# Substitutions in a minibinder against a RusA family endonuclease

Target, a RusA family crossover junction endodeoxyribonuclease from Bacilli (possibly a single domain): MKLIINEPPIPQSRPRFDSRNKRAYEKSNIKSYKQRIGYAARKEFKKPIERDIPLEIEMKFYIPIPQYLSKVKKNRLTLDKEVEYVTKKPDLDNLLKAILDGLNGIAYFDDGQVAKLKVEKVYSFNPRTEIEILALEEE

Starting binder, 71 residues: DYDYEADRDGDTVEVTATDDDGRTATVEVEAPPGEPVTKDFPLEDGDADVLLHDGKAWVYYDNDVDVVPIQ

Predicted starting complex, target first:
């Protein structure tokens, strides 16, 4: 099962606190992003995959190219191929957490069903997230 | 932690970062409508990456991405 989230990847962030109103809150951008992930997943999943089926999830994050890389013309051919790994923040664990949260209760009942992860992040002129969800075979 | 605002003036978008103490930093991005543009934005503890995309400013700083409309 394949999903594509056609927007720049957003990592899970820590809750912010509004000391003036004395309340904790999650930033609206990450909350909305997870909702959009859920909407994409509902198009493919009528019901969550059963709890006893172990899952593999593959994620490829396509990260916006910072100016210092894209302004050098010789880099453009390599960057167009979407093969250059990202070696700076946002961290991959925060990126994958947002995806797992957005899929929760839609593709699977909880992320405890995920037994195998393959994740990578690359630079791209077309920021997005590609997700593949696979049932691990038995026999 | 920073709060961001983005304001368009013609072909230029001004992105302002405000810290918890009220200190501000600003970058101007040349961004004719219709092209995604990235800009290095120096901030106190390192550079942020500003992406102008889909009518919004996406600010990548540390492990946060803040998304604000371009006003």
């Amino acid at each position: 099962m394949k999903l594509i989230i056609n927007e720049p990847p957003i990592p899970q962030s820590r809750p912010r606190f509004d000391s003036r109103n004395k309340r904790a809150y999650e930033k609206s951008n990450i909350k909305s992003y997870k909702q959009r992930i859920g909407y994409a997943a509902r198009k493919e999943f009528k019901k969550p995959i059963e709890r006893d089926i172990p899952l593999e999830i593959e994620m490829k994050f396509y990260i916006p190219i910072p100016q210092y890389l894209s302004k050098v013309k010789k880099n453009r051919l390599t960057l167009d191929k979407e093969v250059e790994y990202v070696t700076k923040k946002p961290d991959l664990d925060n990126l994958l957490k947002a995806i797992l949260d957005g899929l929760n209760g839609i593709a699977y009942f909880d992320d405890g069903q995920v037994a195998k992860l393959k994740v990578e992040k690359v630079y791209s002129f077309n920021p997005r997230t590609e997700i593949e969800i696979l049932a691990l075979e038995e026999e | 932690d920073y709060d961001y605002e983005a304001d368009r003036d013609g072909d230029t978008v001004e992105v302002t970062a405000t810290d918890d103490d009220g200190r501000t930093a600003t970058v101007e991005v040349e961004a004719p409508p219709g092209e995604p543009v990235t800009k290095d934005f120096p901030l106190e503890d390192g550079d942020a990456d500003v992406l102008l995309h889909d009518g919004k400013a996406w600010v990548y700083y540390d492990n946060d991405v803040d998304v604000v409309p371009i006003q």

The target site consisted mostly of proline-rich loops, around P8–P11, P64–P66 and K89–D91, with Q67 in an adjoining helix. The binder met it mainly through strands 4 to 7 and the loop carrying its D62 and N63. All structures and binding outcomes here were computed, not measured. Substitutions always refer to the binder, and each trial was built on and compared with the best design so far, the incumbent.

## Trial 1: E35P+W58Y

Loop residue E35 had no consistent target contact, and W58 in strand 6 lay against target P8 and I10. The modelled interaction was essentially unchanged, and the starting design remained the incumbent. P35 reached target F125, while the smaller Y58 kept only P8, so gains and losses may have cancelled.

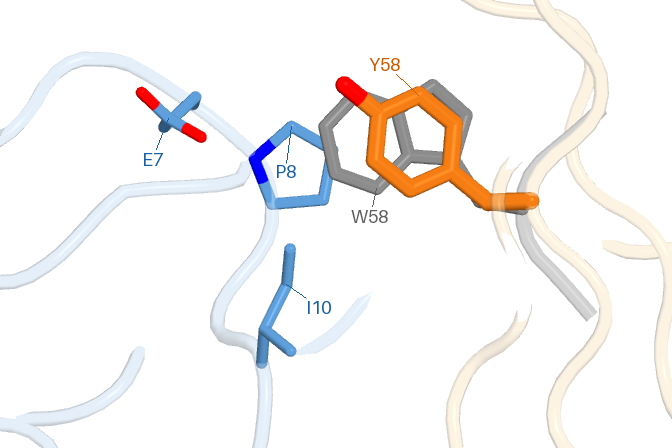
W58Y near target E7, P8 and I10, with the old side chain gray, the new one orange and target residues blue. The close-ups each come from a single predicted structure, whose polar contacts are dashed; the text counts only contacts that most of the models share.

## Trial 2: E35P+H53F

E35P was paired with a substitution at H53, which rested on target P8 from strand 5. This variant was expected to be a stronger binder and became the incumbent. F53 stayed on P8, binder P35 and P36 met target F125, and P36 also reached target P127. Nonpolar rings plausibly suited these surfaces, though neither substitution was tested alone.

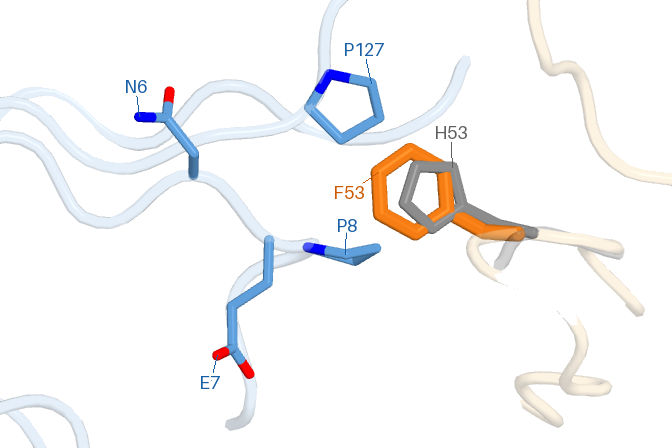
H53F with target N6, E7, P8 and P127.

## Trial 3: P36I+F53K

Loop residue P36 lay against target F125 and P127, and F53 against target P8. The pair came out behind in the prediction. I36 retained only P127, and K53 still touched P8. Either the lost loop contact or a charge beside nonpolar P8 could have been responsible.

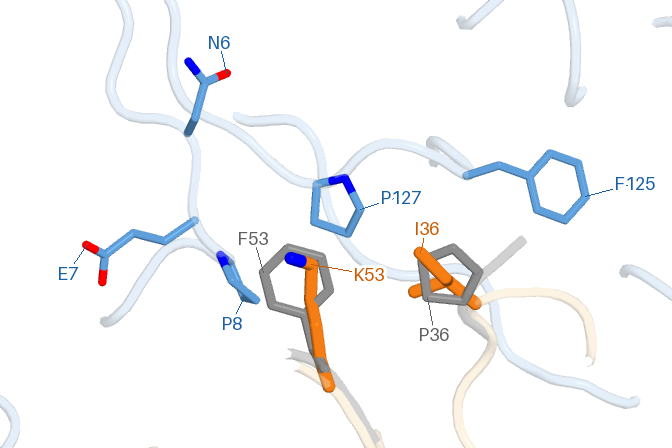
F53K and P36I with target N6, E7, P8, F125 and P127.

## Trial 4: P36A

P36, the partner of target F125 and P127, was replaced alone. The modelled interaction got weaker. A36 only grazed F125, and binder D40 lost contacts with target Q67. Proline probably supplied both a fitting surface and a rigid loop.

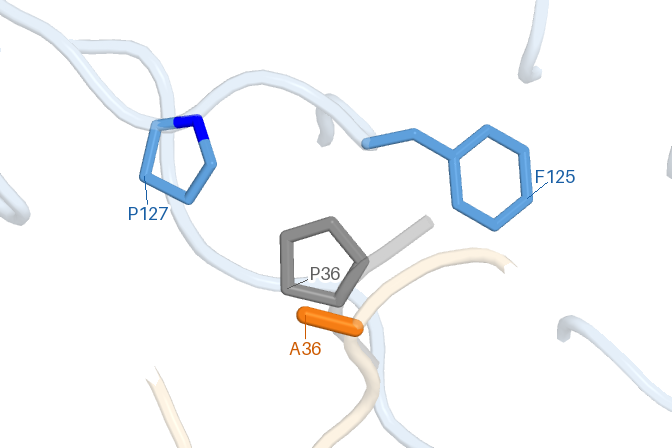
P36A beside target F125 and P127.

## Trial 5: L51I+Y60R

L51 in strand 5 bridged target P8 and P64, while Y60 in strand 6 sat against target P64 and P90. Together the substitutions were predicted to destabilize the complex. I51 kept only P64, and R60 merely brushed target I63, P64 and P90. Both apparently fitted the prolines less well, so their shares of the loss were unclear.

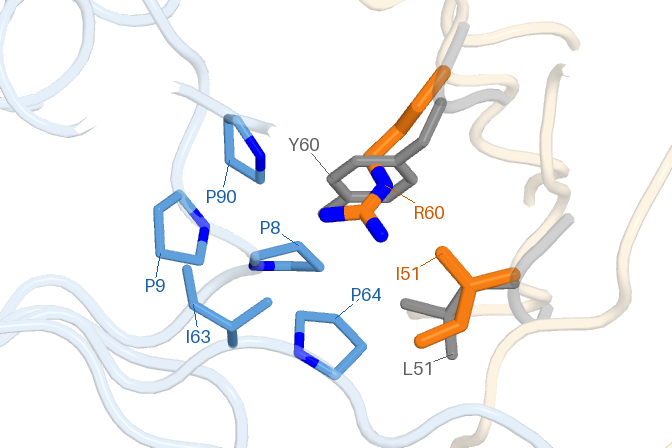
Y60R and L51I among target P8, P9, I63, P64 and P90.

## Trial 6: Y60V+N63I

Y60 contacted target P64 and P90. Loop residue N63 lay against target K89 and D91 and hydrogen-bonded to D91 and N94. A much weaker binder was expected from this pair, and the variant could not be placed reliably on the target. Valine lacks tyrosine's reach and isoleucine's side chain cannot hydrogen-bond; either might have undermined the interface.

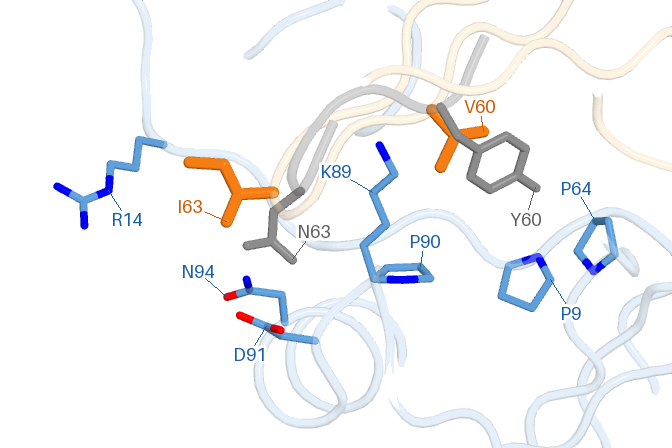
N63I and Y60V with target P9, R14, P64, K89, P90, D91 and N94.

## Trial 7: P36A+T38S

P36 touched target F125 and P127, and T38 in strand 4 formed main-chain hydrogen bonds with target I65 and Q67. The prediction put this variant behind the incumbent. S38 preserved those bonds, but A36 only skimmed the target. Since P36A had lost ground alone, it may have accounted for the result.

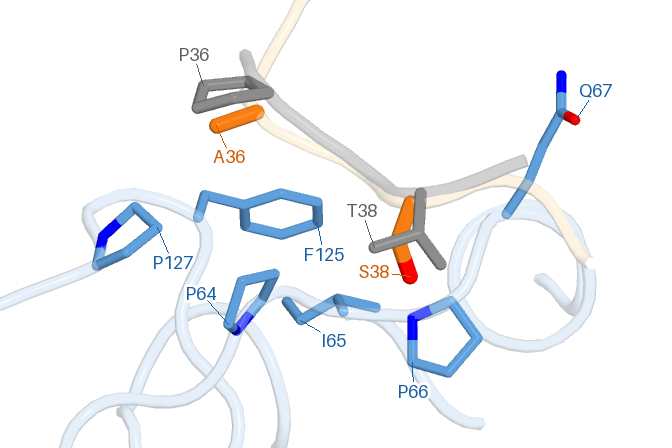
T38S and P36A near target P64, I65, P66, Q67, F125 and P127.

## Trial 8: L51Y+W58Y

L51 contacted target P8 and P64, and W58 covered target E7, P8 and I10. The modelled interaction weakened. Y51 added target P127 while binder P36 lost it, and Y58 gave up E7. The bulkier residue at 51 may have displaced its neighbors, although its effect was not isolated.

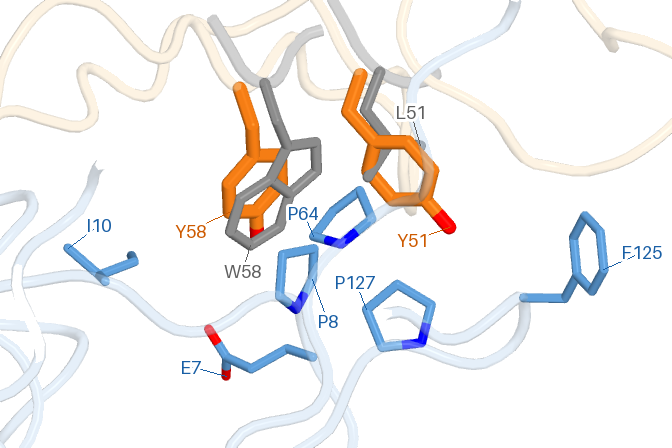
L51Y and W58Y with target E7, P8, I10, P64, F125 and P127.

## Trial 9: V65L

Binder V65 in strand 7 rested on target I10 and P11, and its backbone hydrogen-bonded to target N29. Leucine was expected to make a weaker binder. L65 kept all these contacts, so they did not explain the result. Binder D40 lost contacts with target Q67, perhaps reflecting a small shift of the whole binder.

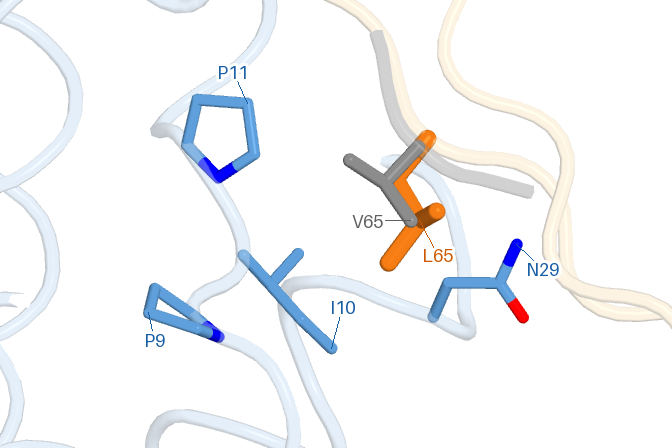
V65L beside target P9, I10, P11 and N29.

## Trial 10: W58K

W58 lay across target E7, P8 and I10. Lysine was predicted to destabilize the complex severely, and no dependable binding arrangement emerged. Despite the nearby acidic E7, a flexible charged chain was probably a poor replacement for an aromatic ring over P8.

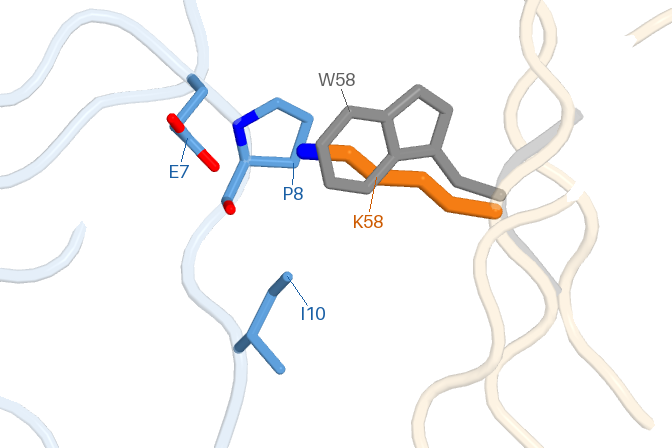
W58K, laid onto the earlier design's pose, with target E7, P8 and I10.

## Trial 11: P36D

Aspartate replaced P36, which contacted target F125 and P127. This variant came out far behind in the prediction. D36 scarcely reached F125, and binder D40 again lost contacts with target Q67. The drop exceeded that for alanine, suggesting an added cost for charge beside this nonpolar patch.

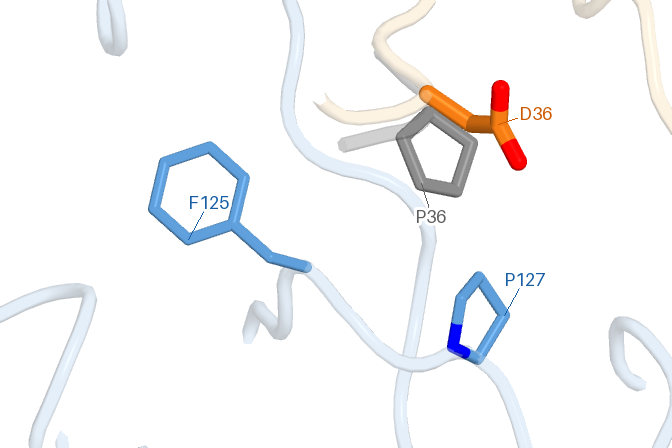
P36D beside target F125 and P127.

## Trial 12: D40E

D40 in strand 4 lay against target Q67 and hydrogen-bonded to it through its own backbone. The modelled interaction became much weaker, leaving the binder's position uncertain. Glutamate preserves the charge but adds a methylene, so side-chain length probably mattered here.

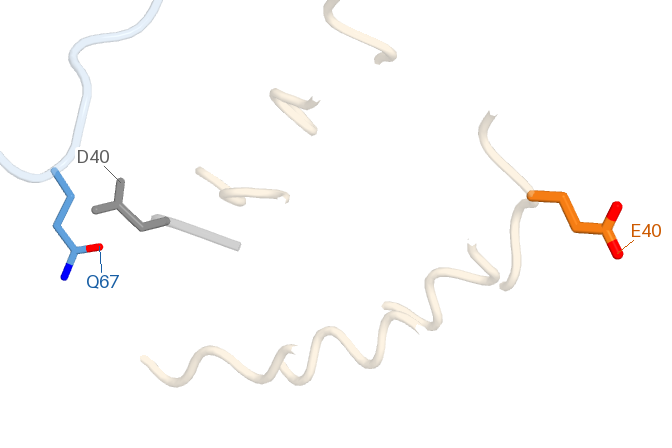
D40E, laid onto the earlier design's pose, with target Q67.

## Trial 13: D49T

D49 in strand 5 had originally formed a salt bridge with target K88 but had no persistent contact in the incumbent. Threonine was predicted to stabilize the complex and was carried forward. T49 touched target I65 and P66 only lightly. However, binder D40 gained hydrogen bonds to the backbone of target Q67 and Y68, and T38 gained one to that of Q67. Removing an unpaired charge may have let strand 4 settle, outweighing the loss of binder P35 and P36 contacts with target F125 and P127.

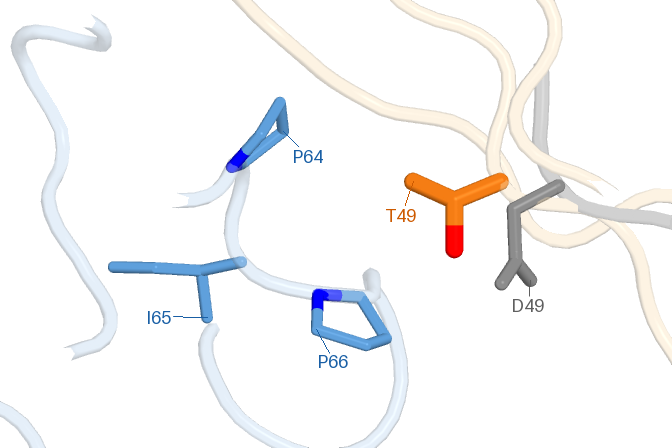
D49T near target P64, I65 and P66.

## Trial 14: T38S+F53Y

T38 hydrogen-bonded to the backbone of target I65 and Q67, and F53 contacted target E7 and P8. The resulting design was expected to be a weaker binder. S38 bonded to the same residues through its main chain, Y53 kept only P8, and binder D40 lost contacts with Q67. A looser strand 4 was a possible cause, attributable to neither substitution individually.

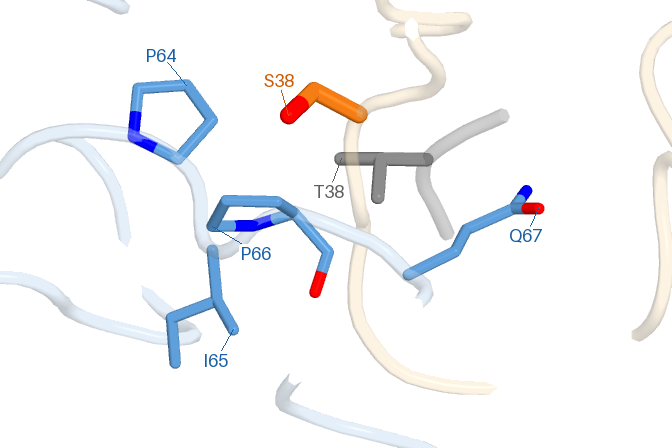
T38S with target P64, I65, P66 and Q67.

## Trial 15: D1R+N63W

The N-terminal D1 lay at the edge of contact with target R16, while N63 touched target K89 and hydrogen-bonded to target D91. The pair fell behind in the prediction. R1 brought a positive charge close to R16, and W63 retained contact with K89 and D91 without the hydrogen bonds. Repulsion and lost polar pairing could both have contributed.

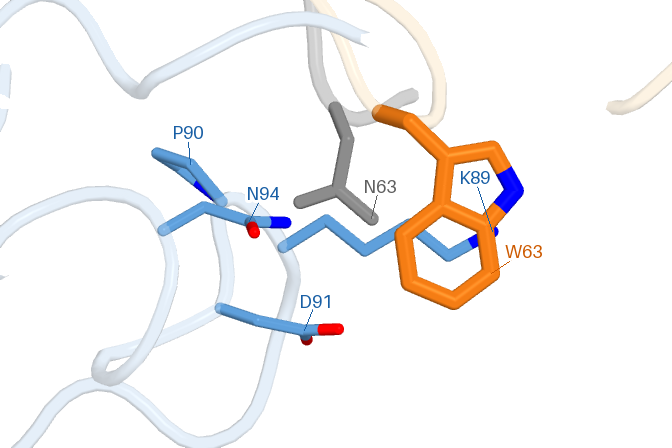
N63W with target K89, P90, D91 and N94.

## Trial 16: F53L+W58Y

F53 and W58 both contacted target E7 and P8, and W58 also reached target I10. The modelled interaction got stronger, and this variant became the incumbent. L53 and Y58 each kept only P8, so the contacts did not explain the gain. Two smaller side chains may have fitted together better, since W58Y had brought no net gain in its other pairings.

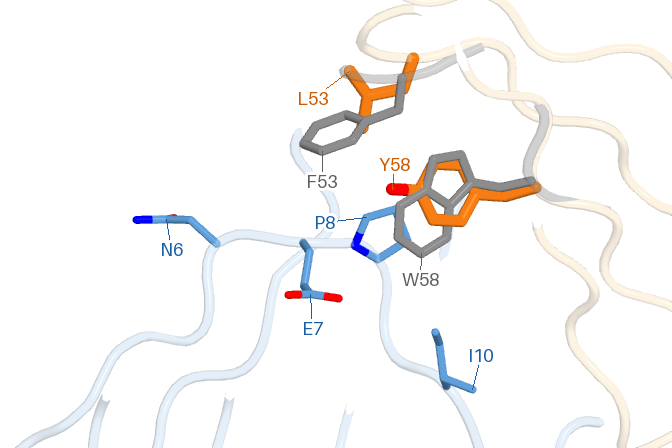
W58Y and F53L with target N6, E7, P8 and I10.

## The best design and the target's preferences

The best design carried E35P+D49T+H53L+W58Y. Its interface was modelled with confidence, and it was expected to be a much stronger binder than the starting design.

Final sequence: DYDYEADRDGDTVEVTATDDDGRTATVEVEAPPGPPVTKDFPLEDGDATVLLLDGKAYVYYDNDVDVVPIQ

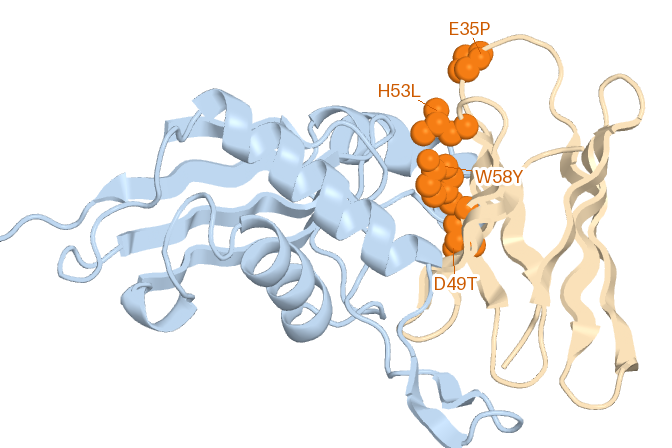
The final complex, with the target pale blue, the binder pale orange and side chains differing from the start as orange spheres.

The predictions favored nonpolar and aromatic cover for the target's prolines. Binder L51, L53, Y58 and Y60 surrounded target P8, with L51 and Y60 also reaching P64, and Y60 reaching P90 and hydrogen-bonding to the P9 backbone. Valine was preferred to leucine at binder position 65, against target I10 and P11. Proline was preferred at 36, although its target contacts did not persist.

Around this core, the predictions favored short polar side chains: binder T38 at the backbone of target I65, D40 at Q67 and Y68, N63 at D91 and N94, and neutral threonine at 49. Binder D1, D62 and D66 formed salt bridges with target R16, K89 and K27, respectively, though none was tested alone.

The clearest things to avoid were lysine at binder position 58, aspartate at 36 and the longer glutamate at 40. Replacements of L51, Y60 or N63 were also disfavored, but were examined only in pairs. Many designs predicted to be weaker lost contacts between binder D40 and target Q67, even after distant substitutions, so the predictions favored keeping that pairing intact.